Mutating a minibinder against a stress-response A/B barrel protein

Our target is a stress-response A/B barrel domain-containing protein from Mycobacteriales.

Here is its sequence: MPVIHVVTFTFAPDVADEVMADLGAALDDFAPRTGAIRYYHGPDIGVRDGNAHYAVTAVFEGRNAFLDYISDPEHLRLIRDKVAPHLQSRSAVQFDVAPDGFNSPRDAAVFGSAR

And here is the 79-residue minibinder we start from: SEEEFDEDDEFVKKAKKLAREKEPEILKMIGDPKAKVDEIEIYFYDKDNGVSVFVYVKYGDRVFAFLIRADGKVEFIDI

Here is the predicted structure of the unmutated complex.
């Protein structure tokens, strides 16, 4: 059963564009090796005050693929070097999605093209 | 260096104690309540930002990362 991972980060007030740019470049490089079916990340687009600063959202094949991802030495180094030194707060959730649980016809066509 | 910590540092001692106390919660996250933590590694310590300790907790092929704050709060952390 596919697993969706969602995480948001809020960084310390004096840590902004350079930290997020550095993290983004590192995640762009890491993305092909995450084992995720989909791997998205980026800074908040800034249309609403009070949002978190940066997010990752990813789709994994199952719970074991997610657990392999969080145990990956490269992922752990990115946390240590790019996130933890600057992190004010973090919020995360992982949830199961049934294969036919997508709410968008466009997403269903992308994932369920065998119809 | 990732292990150049003063063993007598009050925050390091507190962090190790809190990590041992939080083992049941960590093992519940791993999904095996009978498991033992194999190793606790401390990588950095940053008093200036209120982050006390970044720690890896190892069990078999699984590794969980977390922060222990100066106030004793434990946060599991991933990207």
């Amino acid at each position: 059963m596919p697993v969706i991972h969602v995480v948001t980060f809020t960084f310390a007030p004096d840590v902004a564009d350079e930290v997020m740019a550095d993290l983004g470049a590192a995640l762009d490089d890491f993305a092909p090796r995450t084992g995720a079916i989909r791997y998205y990340h980026g800074p908040d687009i800034g249309v609403r005050d009070g949002n978190a600063h940066y997010a990752v959202t990813a789709v994994f094949e199952g719970r074991n693929a997610f657990l392999d991802y969080i145990s990956d030495p490269e992922h752990l180094r990115l946390i240590r070097d790019k996130v933890a030194p600057h992190l004010q707060s973090r919020s995360a959730v992982q949830f199961d999605v049934a294969p036919d649980g997508f709410n968008s016809p466009r997403d269903a066509a992308v994932f369920g093209s065998a119809r | 260096s990732e292990e150049e910590f003063d063993e007598d540092d009050e925050f390091v001692k507190k962090a190790k104690k809190l990590a041992r106390e939080k083992e049941p919660e960590i093992l519940k996250m791993i999904g095996d309540p009978k498991a033992k933590v194999d190793e606790i590694e401390i990588y950095f310590y940053d008093k200036d930002n209120g982050v006390s300790v970044f720690v890896y907790v190892k069990y078999g092929d699984r590794v969980f990362a977390f922060l222990i704050r100066a106030d004793g709060k434990v946060e599991f952390i991933d990207i």

Nothing here rests on a binding measurement; every structure and every outcome is a prediction.

1. We begin with two mutations in the binder, aspartate in place of Glu2 and leucine in place of Glu75. For this pair, the model expects binding to fall. Glu2, in a loop, forms a salt bridge with target Arg80 that the shorter aspartate does not keep. On strand 4, Leu75 trades a glancing contact with target Arg90 for packing against target Leu87. The lost bridge may outweigh that gain, and the starting design remains our baseline.

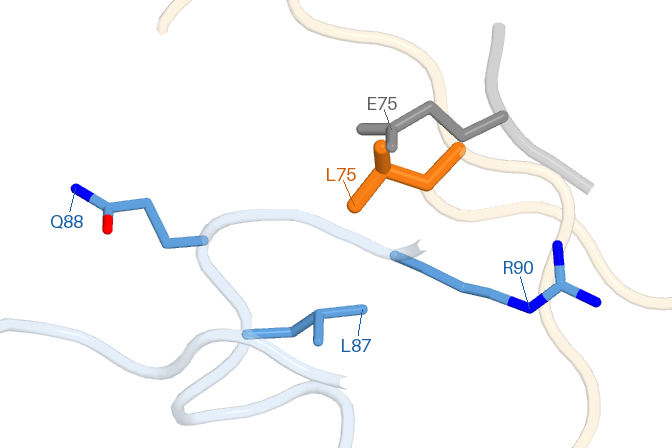
Leucine in place of binder Glu75, with the old side chain gray, the new one orange, and target Leu87, Gln88 and Arg90 blue. In every panel, a dashed line is a polar contact in that particular model; only those that persist from model to model count as bonds in the text.

2. This candidate is built from the baseline with proline in place of Tyr43, alanine in place of Glu75 and asparagine in place of Asp78. It is predicted to be by far the weaker binder. Tyr43 rests against target Arg80, while Asp78 pairs with target Arg90. The model cannot place the candidate reliably, so we can only suspect that proline disturbs strand 1 or that neutral asparagine forfeits a useful charge pair.

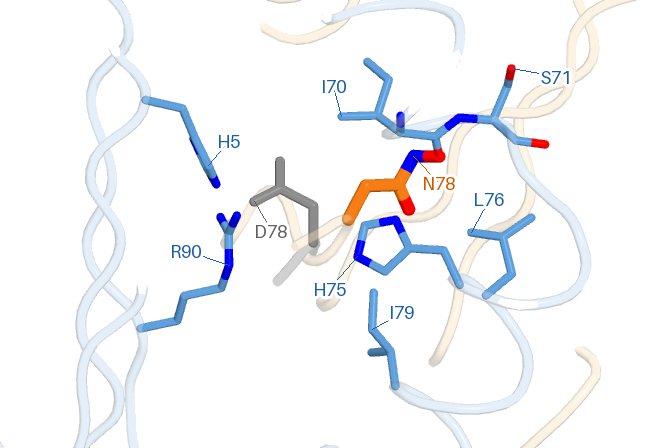
Asparagine in place of binder Asp78, among target residues including Ile70 and Arg90.

3. Provided we have tryptophan in place of Phe54, threonine in place of Ile77 and methionine in place of Ile79, the binder's predicted hold loosens sharply. In the baseline, Phe54 and Ile77 both cover target Ile79 and Ala84, and the binder's own Ile79 sits in a pocket that includes target Phe9 and Val83. No dependable complex emerges, and with three hydrophobic contacts altered together, we cannot single one out.

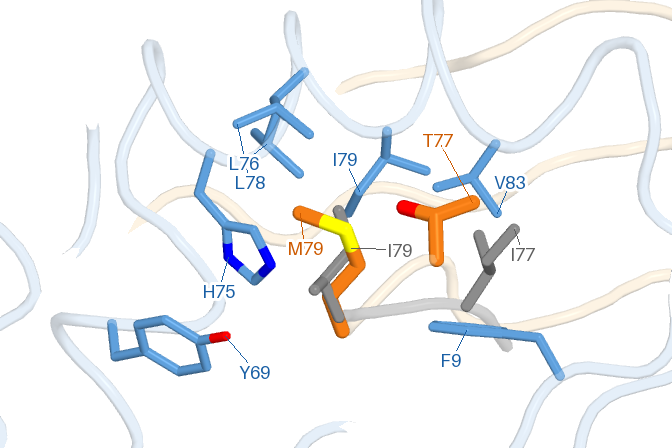
Methionine in place of binder Ile79 and threonine in place of binder Ile77, near target Phe9, His75, Ile79 and Val83.

4. Our calculations indicate that lysine in place of Phe54, with threonine in place of Val63, strongly disfavors complex formation. Phe54, on strand 2, lies against target Ile79, Arg80 and Ala84, and Val63, on strand 3, against target Ser71 and Leu76. The new arrangement is uncertain, but a positive charge plausibly suits neither those nonpolar residues nor the arginine.

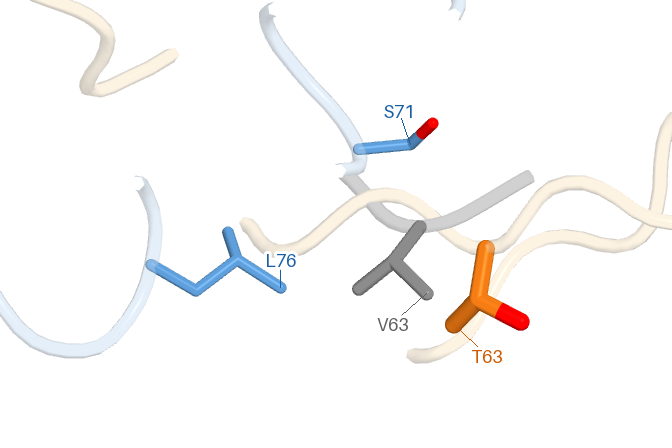
Threonine in place of binder Val63, beside target Ser71 and Leu76.

5. When we introduce lysine in place of Arg69 and lysine in place of Ile77, the modelled complex is much weaker. Arg69 hydrogen-bonds to the backbone of target Leu87 and Gln88, and Ile77 nestles among target Ile79, Ala84, Leu87 and Arg90. Putting a charge in that largely greasy spot is probably costly, though we have no trustworthy structure to check.

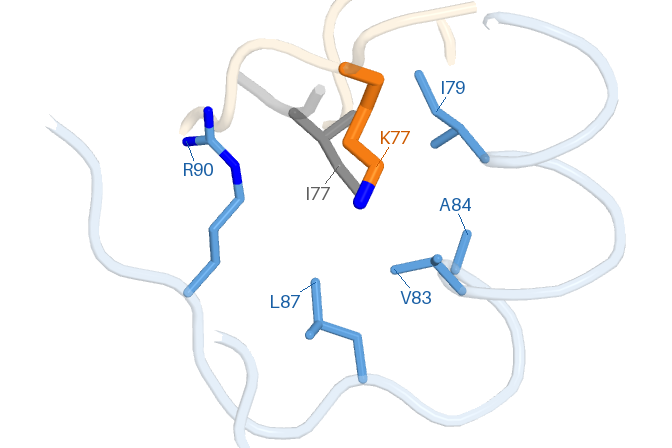
Lysine in place of binder Ile77, overlaid on the earlier design's pose with target Ile79, Ala84, Leu87 and Arg90.

6. For aspartate in place of Glu4 and glutamate in place of Tyr56, the model expects a tighter complex. Binder position 4 has no lasting target contact either way. On strand 2, Glu56 gives up the tyrosine's hydrogen bond to the backbone of target Leu76, still packs against that residue, and adds a salt bridge to target Arg80. Binder Tyr43 gains a hydrogen bond to the same arginine. The charge pairing may help, and both mutations enter the baseline.

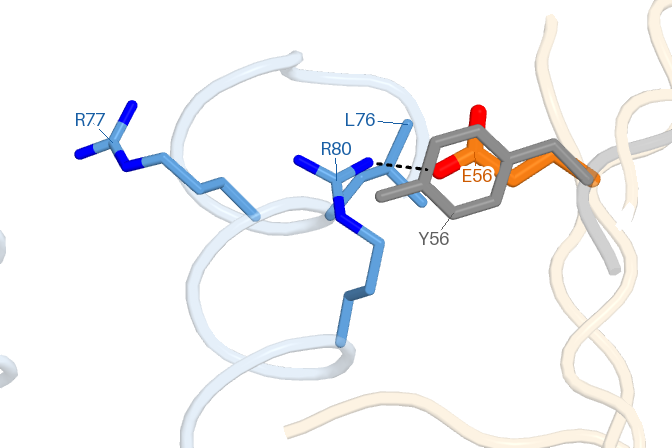
Glutamate in place of binder Tyr56, with target Leu76, Arg77 and Arg80.

7. For tyrosine in place of Glu75 and phenylalanine in place of Ile77, the model expects binding to fall steeply. Glu75 only grazes target Arg90, whereas Ile77 fits against target Ile79, Ala84 and Leu87. An aromatic ring may be the wrong shape for that space, but the candidate finds no convincing placement, so this stays an inference.

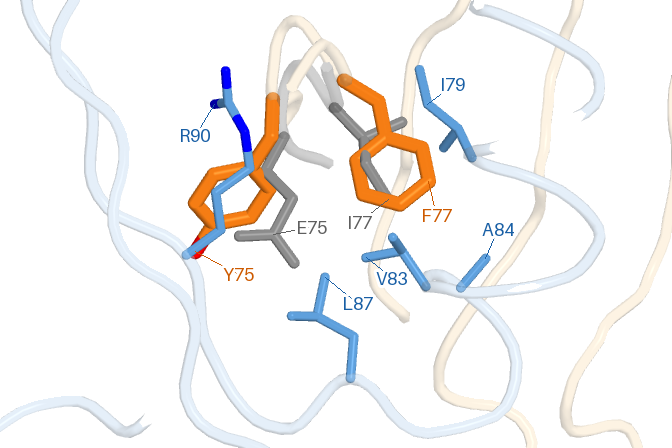
Phenylalanine in place of binder Ile77 and tyrosine in place of binder Glu75, near target Ile79, Ala84, Leu87 and Arg90.

8. Now the baseline receives serine in place of Tyr45, threonine in place of Glu56 and tyrosine in place of Phe64. The candidate is predicted to bind neither more strongly nor more weakly, and is not kept. Ser45 loses the tyrosine's grip on target Arg80 and Ala84 and hardly reaches target Pro85. Thr56 drops the salt bridge, binder Tyr43 loses its hydrogen bond, and Tyr64 preserves packing with target Ile70. The contacts do not explain why these losses cost so little.

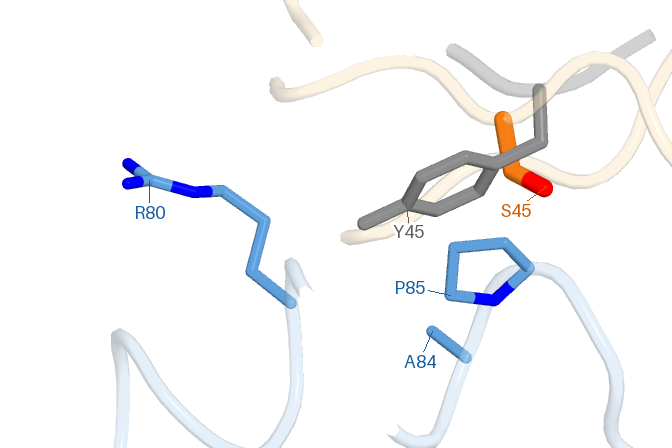
Serine in place of binder Tyr45, with target Arg80, Ala84 and Pro85.

9. With leucine in place of Tyr45 and lysine in place of Phe54, the binder's hold is expected to loosen greatly. Both original rings lean on target Arg80, and Phe54 also meets target Ile79. The new contacts cannot be read with confidence. Lysine at binder position 54 has now accompanied two large losses, which casts suspicion on it without isolating it.

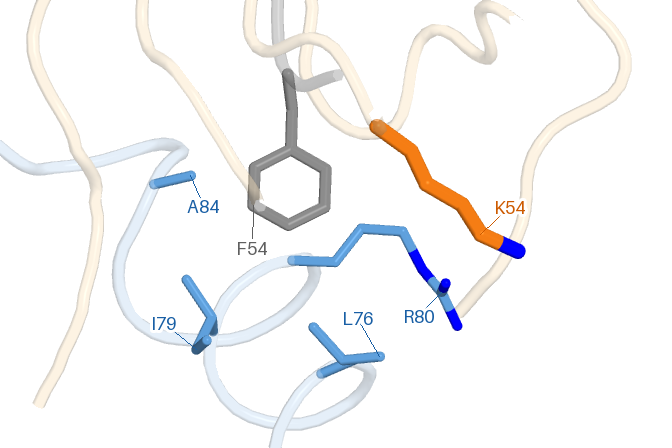
Lysine in place of binder Phe54, overlaid on the earlier design's pose with target Leu76, Ile79, Arg80 and Ala84.

10. Our calculations indicate that lysine in place of Phe44 favors complex formation. Neither residue at this strand 1 position keeps a contact with the target, so the interface offers no direct explanation. Perhaps the effect runs through the strand itself, which carries binder Tyr43 and Tyr45 on either side. Lys44 joins the baseline.

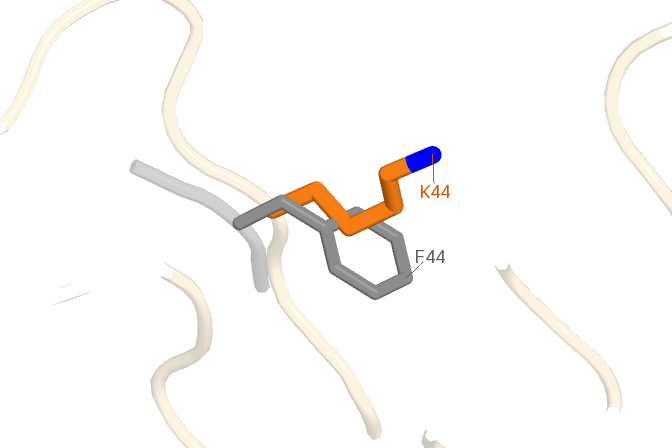
Lysine in place of binder Phe44, with no target residue near enough to draw.

11. When lysine is introduced in place of Tyr45, the predicted complex is weaker. The tyrosine hydrogen-bonds to the backbone of target Arg80 and covers target Ala84 and Pro85. Lysine gains a salt bridge with target Asp81, but brings its positive charge close to target Arg80. Since serine was tolerated here alongside other mutations, repulsion seems a likelier cause than loss of the ring alone.

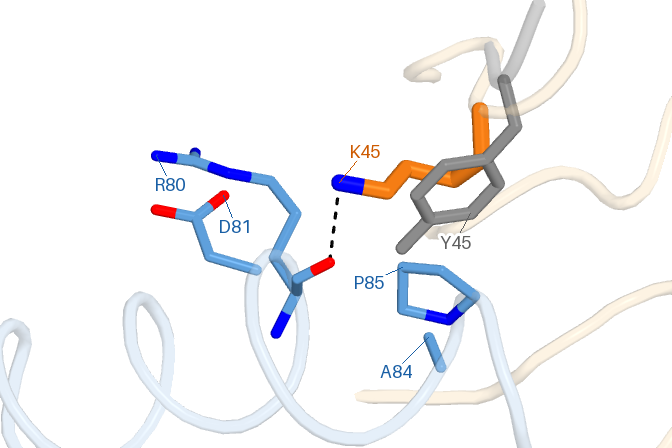
Lysine in place of binder Tyr45, with target Arg80, Asp81, Ala84 and Pro85.

12. Put glutamate in place of Asp61, and the computed binding is essentially no different. Either acid in this loop merely brushes target Ser71. Elsewhere, binder Tyr45 regains its packing with target Arg80, and binder Glu56 its salt bridge to it, both missing from the current baseline's model. They bring no evident benefit, and we keep Asp61.

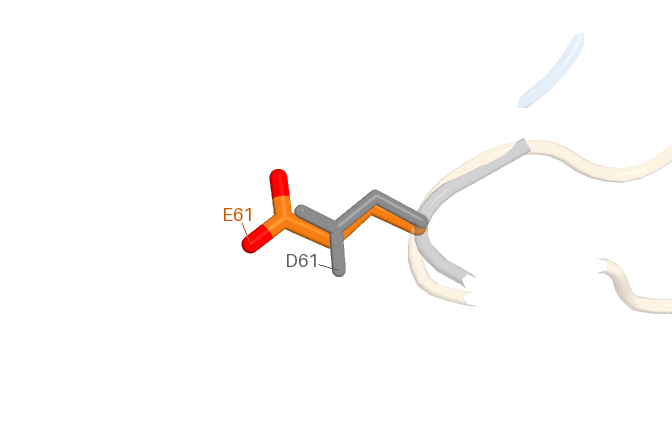
Glutamate in place of binder Asp61, with no target residue close enough to show.

13. For phenylalanine in place of Val63, the model expects binding to fall a long way. Valine packs against target Ser71 and Leu76. Phenylalanine still makes a backbone hydrogen bond with target Ser71, but packs against target Pro73 and Leu76, while binder Phe54, Arg62 and Phe64 pick up contacts. None of that accounts for the loss, though the bulky ring may strain the fit of strand 3.

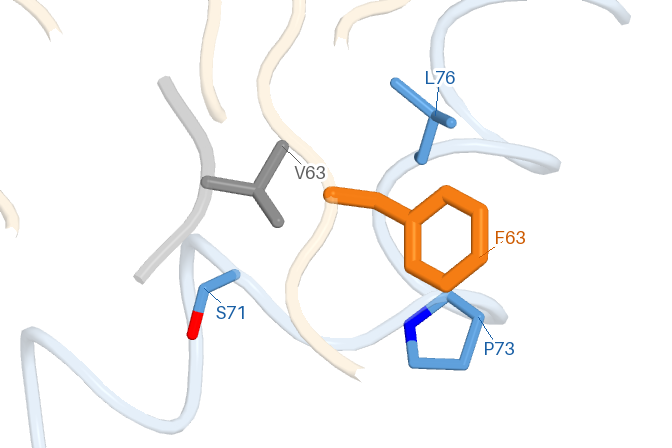
Phenylalanine in place of binder Val63, with target Ser71, Pro73 and Leu76.

14. Next we take the baseline with valine in place of Arg69. It is predicted to be much the weaker binder. Valine cannot make arginine's hydrogen bonds to the backbone of target Leu87 and Gln88. Farther along strand 3, binder Val63 lets go of target Ser71 and binder Phe64 of target Leu67, although binder Lys47 and Arg62 gain packing. The damage may therefore involve how the whole strand sits.

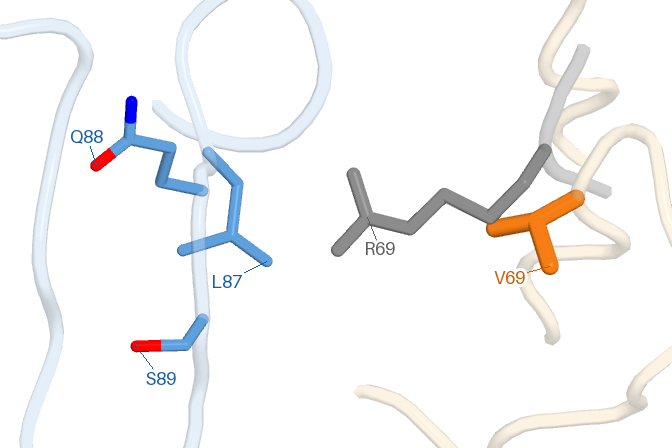
Valine in place of binder Arg69, with target Leu87, Gln88 and Ser89.

15. Provided glutamate stands in place of Asn49 and aspartate in place of Phe54, the modelled hold loosens drastically. Asn49, in a loop, donates a hydrogen bond to the backbone of target Pro85, which a glutamate side chain cannot do. Phe54 covers target Ile79 and Arg80. No reliable structure results, but both charges have now fared badly at binder position 54, hinting that its nonpolar surface matters.

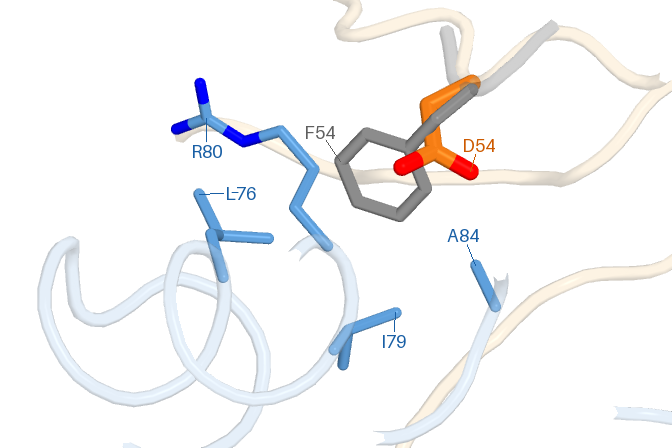
Aspartate in place of binder Phe54, with target Leu76, Ile79, Arg80 and Ala84.

16. Our calculations indicate that glutamate in place of Asn49, valine in place of Glu56 and threonine in place of Val63 together heavily disfavor complex formation. Val56 and Thr63 retain their predecessors' contacts. Glu49 loses the hydrogen bond to target Pro85, and binder Phe64 leaves target Leu67. Glu49, shared with the previous candidate, is a suspect, but is not tested alone.

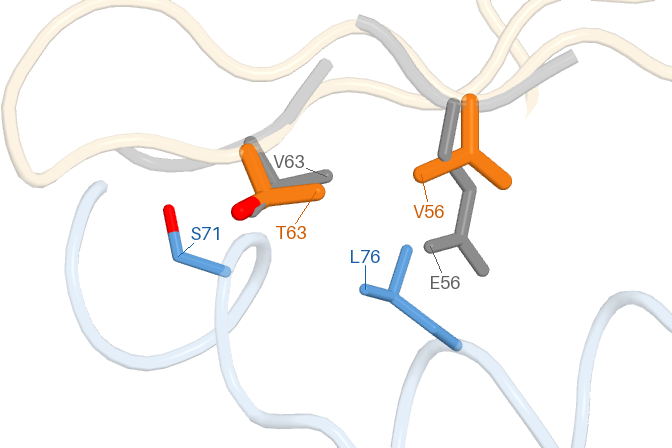
Threonine in place of binder Val63 and valine in place of binder Glu56, with target Ser71 and Leu76.

17. When we introduce asparagine in place of Val63, phenylalanine in place of Arg69 and alanine in place of Ile79, the predicted complex is tighter. Asn63 bonds backbone to backbone with target Ser71 and touches target Pro73. Phe69 only skims target Leu87 and Gln88, so arginine's hydrogen bonds are dispensable in this setting. Ala79 fills less of the pocket, yet keeps its backbone hydrogen bonds to target His5, Tyr69 and His75. Binder Arg62 adds a hydrogen bond to target Ser71. With contacts both lost and gained, no single mutation earns the credit, and all three enter the baseline.

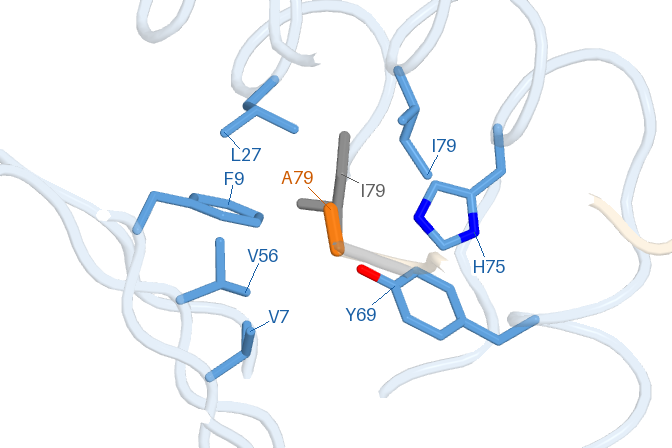
Alanine in place of binder Ile79, among target residues including Phe9, Tyr69, His75 and Ile79.

18. With methionine in place of Arg62 and aspartate in place of Phe76, the computed complex is far weaker. Met62 still packs against target Leu67 and Ser71, but loses the salt bridge to target Asp68 and the hydrogen bond to target Ser71. On strand 4, Asp76 gains a backbone hydrogen bond to target Arg90, which phenylalanine scarcely reached. The missing bridge could be responsible, as could aspartate's poor suitability for a strand.

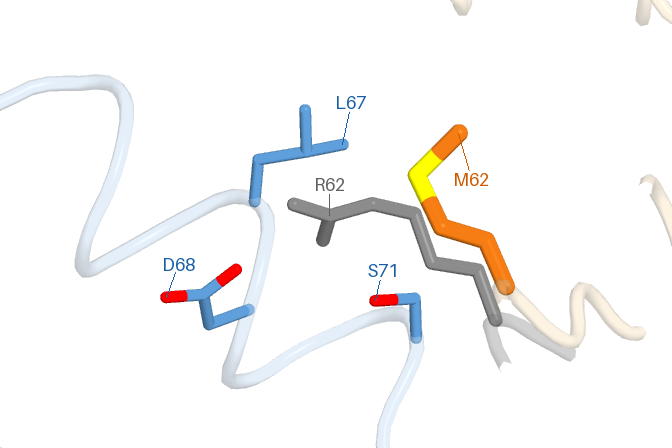
Methionine in place of binder Arg62, with target Leu67, Asp68 and Ser71.

The best design overall is candidate 17, predicted to bind far better than the start. It carries Asp4, Lys44, Glu56, Asn63, Phe69 and Ala79.

Its sequence is: SEEDFDEDDEFVKKAKKLAREKEPEILKMIGDPKAKVDEIEIYKYDKDNGVSVFVEVKYGDRNFAFLIFADGKVEFIDA

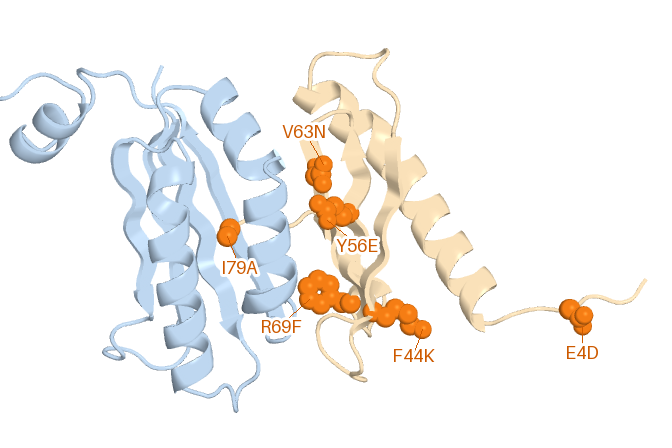
The whole final complex, with the target pale blue, the binder pale orange, and side chains that differ from the start as orange spheres.

So what does this target want from a binder? The predictions favor nonpolar cover for the target's helical surface from Leu76 to Ala84. The binder supplies it with aromatic rings at Tyr43, Tyr45 and Phe54, of which Tyr45 looks replaceable, and a branched aliphatic side chain at Ile77. Glutamate suits binder position 56, although its bridge to target Arg80 comes and goes and is absent from the final model.

The favored designs also keep two charge pairs, binder Arg62 with target Asp68 and binder Asp78 with target Arg90. Backbone hydrogen bonds tie binder position 63 to target Ser71, and the binder's last residue to target His5, Tyr69 and His75. Modest side chains serve at both places: valine or asparagine at 63, and isoleucine or even alanine at 79.

On single-mutation evidence, the predictions advise against lysine at binder position 45, phenylalanine at 63 and valine at 69. Less directly, because these came with other mutations, they advise against a charge at 54, glutamate at 49, and polar or aromatic replacements for Ile77.